Client: The target is a MarR family transcriptional regulator: MAAKESKKGKARGGGIRVRRAYDPPEPEDGARVLVDRLWPRGLAKEDAQLDEWCKDVAPSAELRKWYGHEEERFAEFAERYRGELAEGAAAAAVERLRELAADGPLTLLTATKEVPRSNAAVLGEVLRGEG

The starting nanobody, numbered sequentially like the target, is: DVQLVESGGGLVQPGGSLRLSCAASGRTSSINTMGWFRQAPGKEREFIGAINRPGGTTYYALSEKGRFTISRDNSKNTLYLQMNSLRPEDTAVYYCAAGRFKFTTFADGYDYWGQGTLVTVSS

Consultant: None of these binders has been made or tested; all structures and binding effects are predictions.

Client: Are the binder swaps F103→W and G109→T, both in CDR3, tolerated without loss of predicted affinity?

Consultant: Yes, predicted affinity even improves, making this mutant the current lead. W103 still lies against target E52 and R96, but loses a backbone hydrogen bond to target D51. Glycine only grazes target W53, whereas T109 rests on W53 and K55. Binder L62 shifts from target A92 to G88, and binder K102 loses its packing and salt bridge with D51. The larger side chains may outweigh those losses, though neither earns the credit alone.

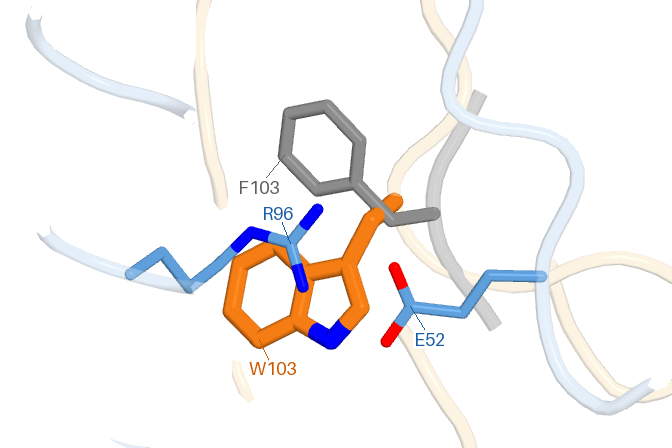
F103→W beside target E52 and R96, with the old binder overlaid on the new pose, old side chain gray, new orange and target blue. Throughout, dashed lines are the polar contacts of just the one model drawn; the text counts only contacts that most of the models share.

Client: How does F106→D, also in CDR3, compare with the current lead?

Consultant: It probably underperforms by far. The phenylalanine lies against target K55 and D56, while the mutant has no reliable pose. Aspartate removes the ring and may be repelled by D56.

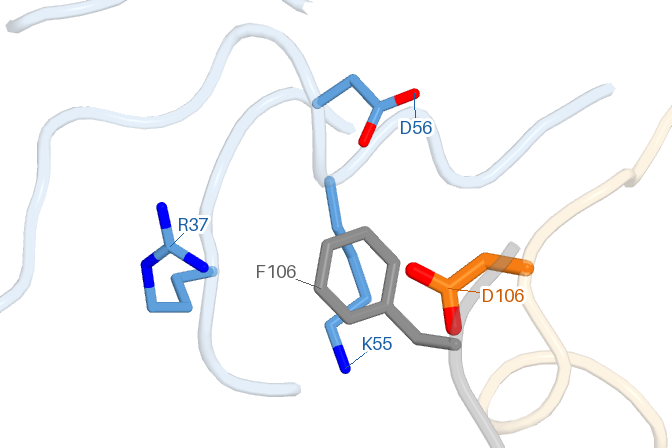
F106→D near target R37, K55 and D56.

Client: Is the binder predicted to be worse after T104→W in the same loop?

Consultant: Yes, far worse. Threonine only brushes target W53, and with tryptophan the binder cannot be placed confidently. There may be too little room for so large a ring.

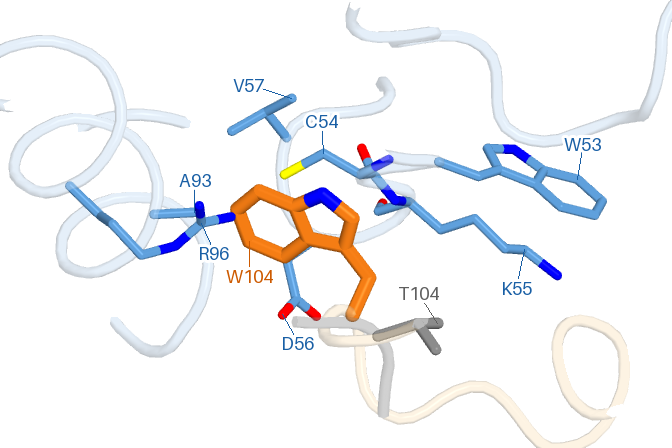
T104→W overlaid on the earlier pose, near target W53, K55, D56 and R96.

Client: Does predicted affinity hold up with F106→W?

Consultant: Yes, it even rises, and this becomes the current lead. Tryptophan keeps the packing on target K55 and replaces packing on target D56 with a hydrogen bond. Its ring NH, which phenylalanine lacks, plausibly suits that acidic neighbor.

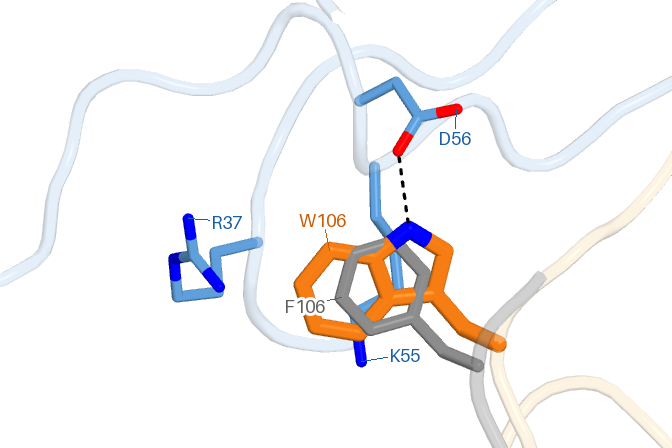
F106→W near target R37, K55 and D56.

Client: Evaluate the CDR3 swap F101→W against the current lead.

Consultant: It probably falls far short. Phenylalanine nestles among target W39, L50, E52 and W53, but the mutant finds no convincing pose. This largely hydrophobic patch may not accommodate a double ring.

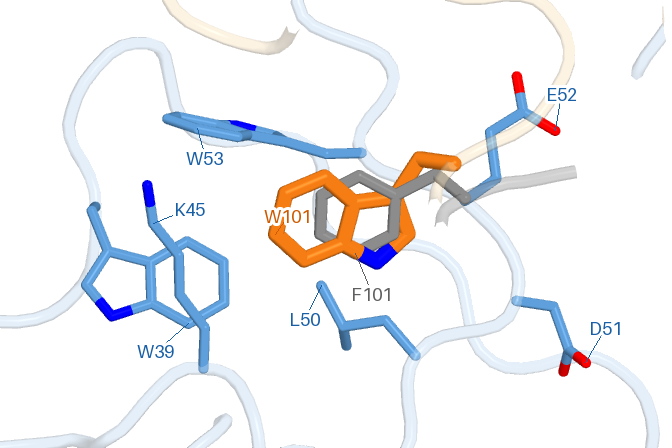
F101→W among target W39, L50, E52 and W53.

Client: Is binding expected to be weaker after W106→S?

Consultant: Yes, much weaker, with no dependable pose. Serine can form hydrogen bonds, but is probably too short to cover target K55 and reach target D56 as tryptophan does.

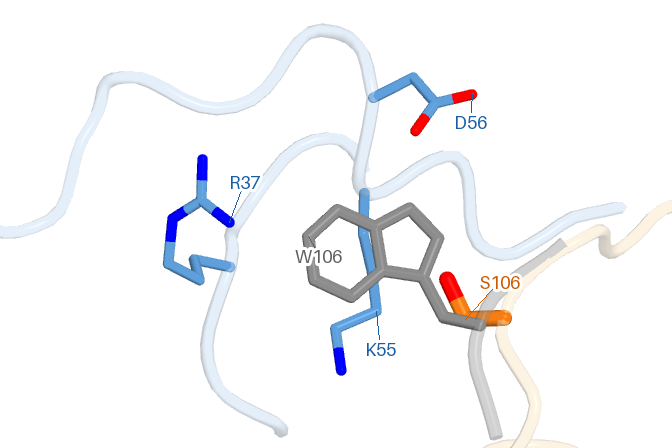
W106→S near target R37, K55 and D56.

Client: Is F101→L tolerated?

Consultant: No, predicted affinity drops sharply, and the binder's placement becomes uncertain. Leucine is hydrophobic too, so the fit against target W39, L50, E52 and W53 seems to depend on shape as well.

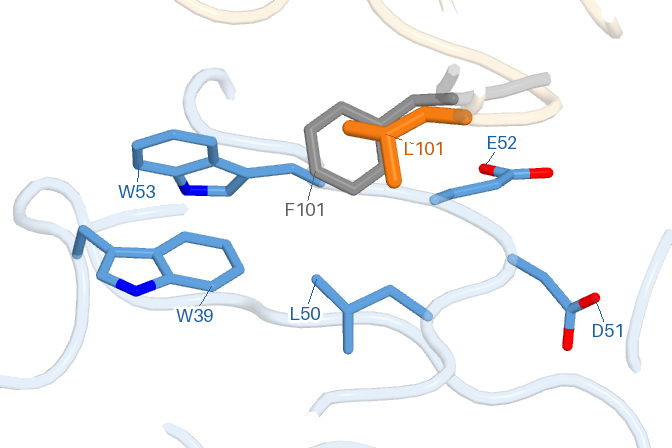
F101→L among target W39, L50, E52 and W53.

Client: How do F101→N and W106→Q together compare with the current lead?

Consultant: They probably underperform badly, and no trustworthy pose emerges. Polar amides replace both the ring against target W39, L50 and W53 and the ring against target K55. Lost hydrophobic packing is a likely cause, but the blame cannot be divided.

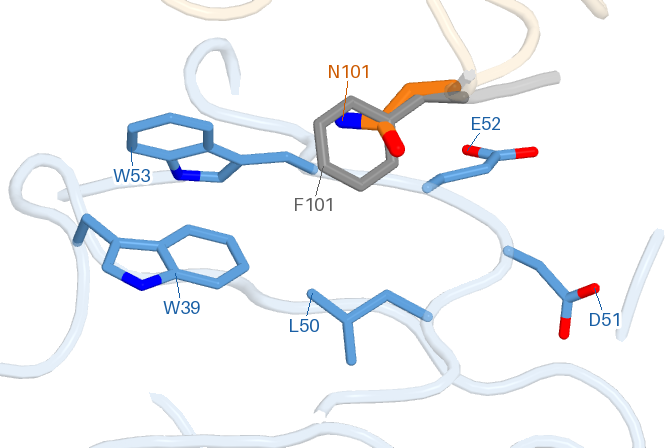
F101→N overlaid on the earlier pose, among target W39, L50 and W53.

Client: Does W106→T make a worse binder in the predictions?

Consultant: Yes, far worse, without a settled pose. Threonine's small, branched side chain probably cannot replace tryptophan's broad contact with target K55 or its hydrogen bond to target D56.

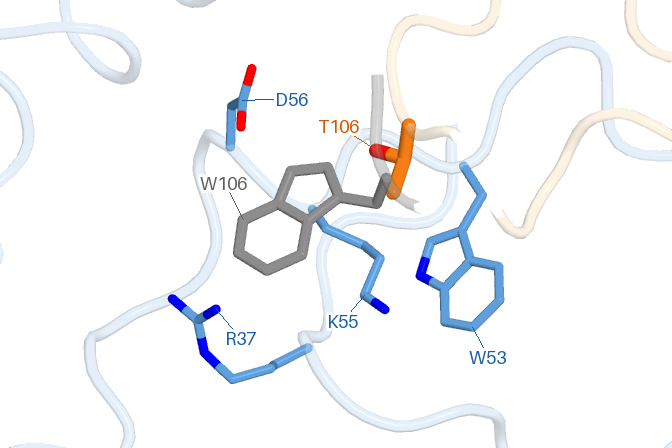
W106→T near target R37, W53, K55 and D56.

Client: Is T104→S tolerated without loss of predicted affinity?

Consultant: Yes, predicted affinity even improves greatly, and this mutant becomes the current lead. Neither residue holds a lasting contact with the target, but binder F101 and K102 both gain packing against target D51. Removing a methyl group may let the loop settle better, an indirect effect consistent with tryptophan's poor showing here.

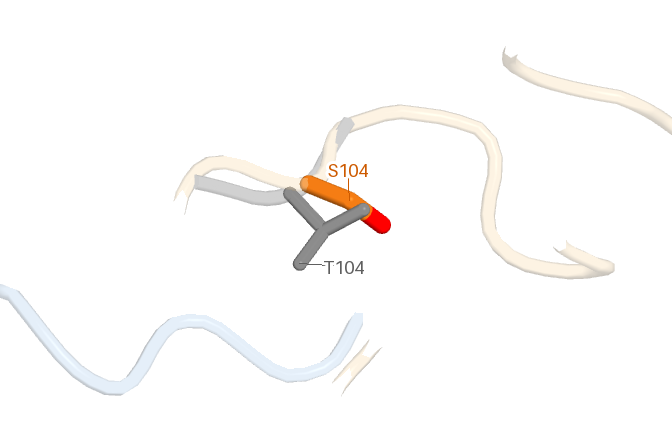
T104→S, with no target residue close enough to draw.

Client: Evaluate W103→H with T109→Y against the current lead.

Consultant: The pair probably does far worse, and its binding position is unresolved. Histidine offers target E52 and R96 less surface than tryptophan, while tyrosine may crowd target W53 and K55, where threonine fits. Either swap could be responsible.

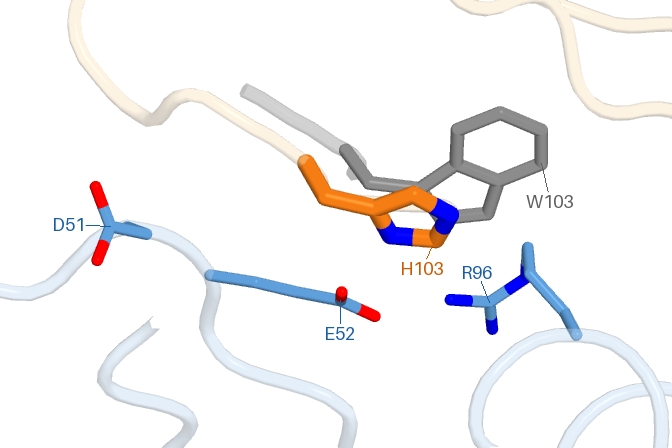
W103→H beside target D51, E52 and R96.

Client: Is modelled binding worse after F101→I?

Consultant: Yes, far worse, with no reliable pose. Phenylalanine now touches target W39, L50, D51, E52 and W53, and branched isoleucine probably cannot reproduce that flat ring's fit.

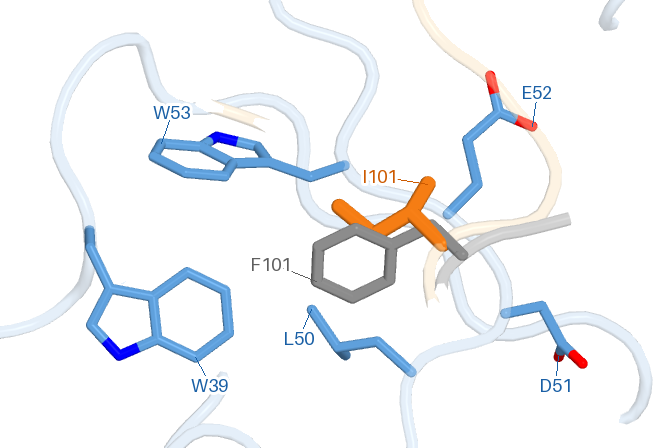
F101→I overlaid on the earlier pose, among target W39, L50 and W53.

Client: Are R100→Q and T105→I, both in CDR3, tolerated together?

Consultant: No, predicted affinity falls steeply, and the mutant cannot be placed with confidence. In the current lead, R100 leans on target K45 and T105 hydrogen-bonds to target D56. Glutamine is shorter than arginine and isoleucine has no hydroxyl, so either contact could suffer.

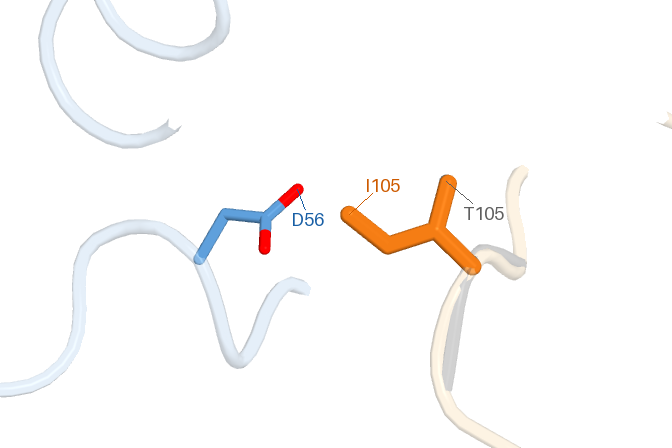
T105→I overlaid on the earlier pose, beside target D56.

Client: How does R100→N with T109→S compare with the current lead?

Consultant: It probably trails by a wide margin, again without a clear pose. Both side chains shrink, which may cost packing on target K45 at position 100 and on target W53 and K55 at position 109. Their separate effects are unknown.

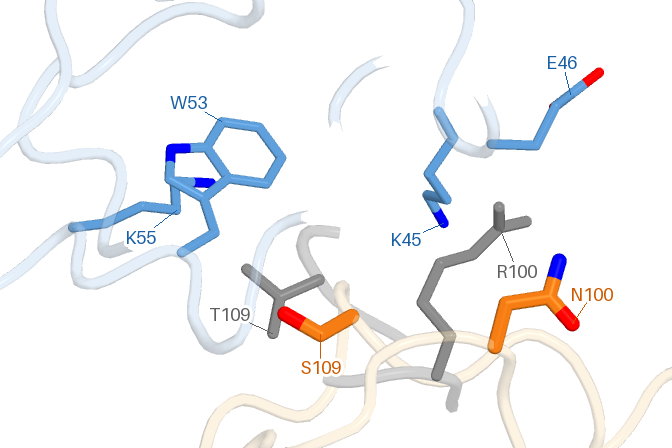
T109→S and R100→N near target K45, E46, W53 and K55.

Client: Is the binder expected to be worse after R100→W?

Consultant: Yes, it is predicted to bind worse. Tryptophan keeps arginine's contact with target K45 and adds target E46. Binder F101 also gains packing on K45, and binder D111 forms a salt bridge with it. These added contacts do not explain the decline.

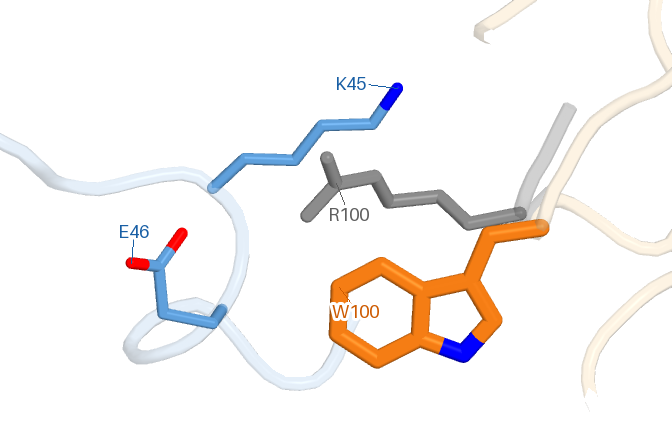
R100→W beside target K45 and E46.

Client: Can the binder take F101→Y with D108→Q, another CDR3 swap, and keep its predicted affinity?

Consultant: No, the predicted loss is large, and no credible pose remains. Tyrosine brings a hydroxyl toward target W39, L50 and W53, while neutral glutamine cannot keep aspartate's salt bridge with target K55. Either or both may hurt.

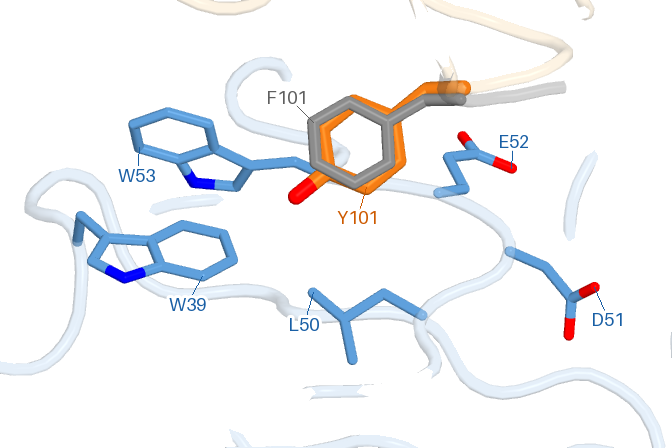
F101→Y overlaid on the earlier pose, among target W39, L50 and W53.

Client: Evaluate F101→L with W103→Y against the current lead.

Consultant: It probably underperforms by far. L101 keeps target L50, D51, E52 and W53 but loses W39. Y103 still lies against target E52 and R96, adding a hydrogen bond to R96. Elsewhere, binder L62 and R100 lose their packing on target G88 and K45 respectively, and binder T105 loses its hydrogen bond to target D56. Leucine also fares poorly alone, so tyrosine's own effect is unclear.

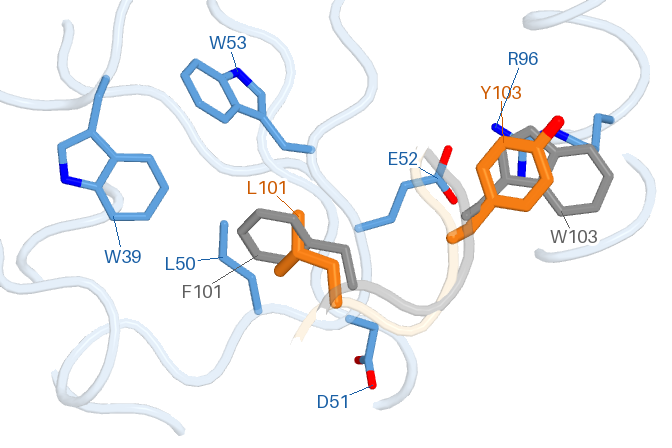
F101→L and W103→Y among target W39, L50, D51, E52, W53 and R96.

Client: Which design is best overall?

Consultant: The one carrying F103→W, T104→S, F106→W and G109→T, which has a confidently modelled interface and is predicted to bind far better than the start: DVQLVESGGGLVQPGGSLRLSCAASGRTSSINTMGWFRQAPGKEREFIGAINRPGGTTYYALSEKGRFTISRDNSKNTLYLQMNSLRPEDTAVYYCAAGRFKWSTWADTYDYWGQGTLVTVSS

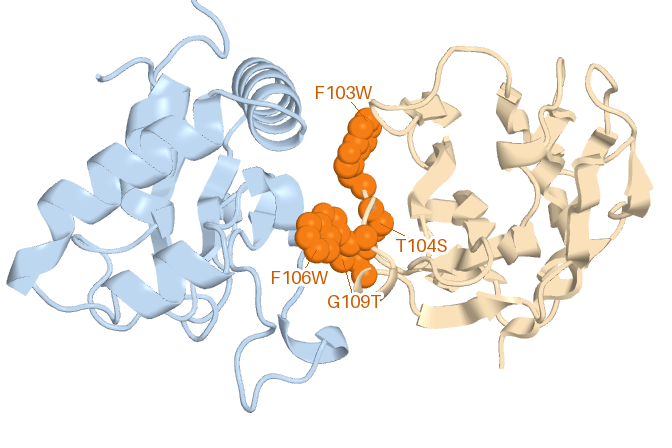
The whole final complex, with the target pale blue, the binder pale orange and side chains that differ from the start as orange spheres.

Client: What does this target want from a binder?

Consultant: The predictions favor an interface carried by CDR3, with aromatic rings matched to their sites. Binder position 101 prefers phenylalanine against target W39, L50 and W53. Position 106 prefers tryptophan, which both covers target K55 and hydrogen-bonds to target D56. Position 104 does best with a small serine, apparently for the loop's sake. Binder W103, against target E52 and R96, and binder T109, against target W53 and K55, are favored as a pair.

Around these, the best model has salt bridges from binder K102 to target D51 and from binder D108 to target K55, plus a hydrogen bond from binder T105 to target D56. Binder R100 rests on target K45, and framework residue L62 on target G88, A89 and A92. The predictions argue against aliphatic side chains or tryptophan at 101, small polar or acidic ones at 106, and tryptophan at 100 or 104.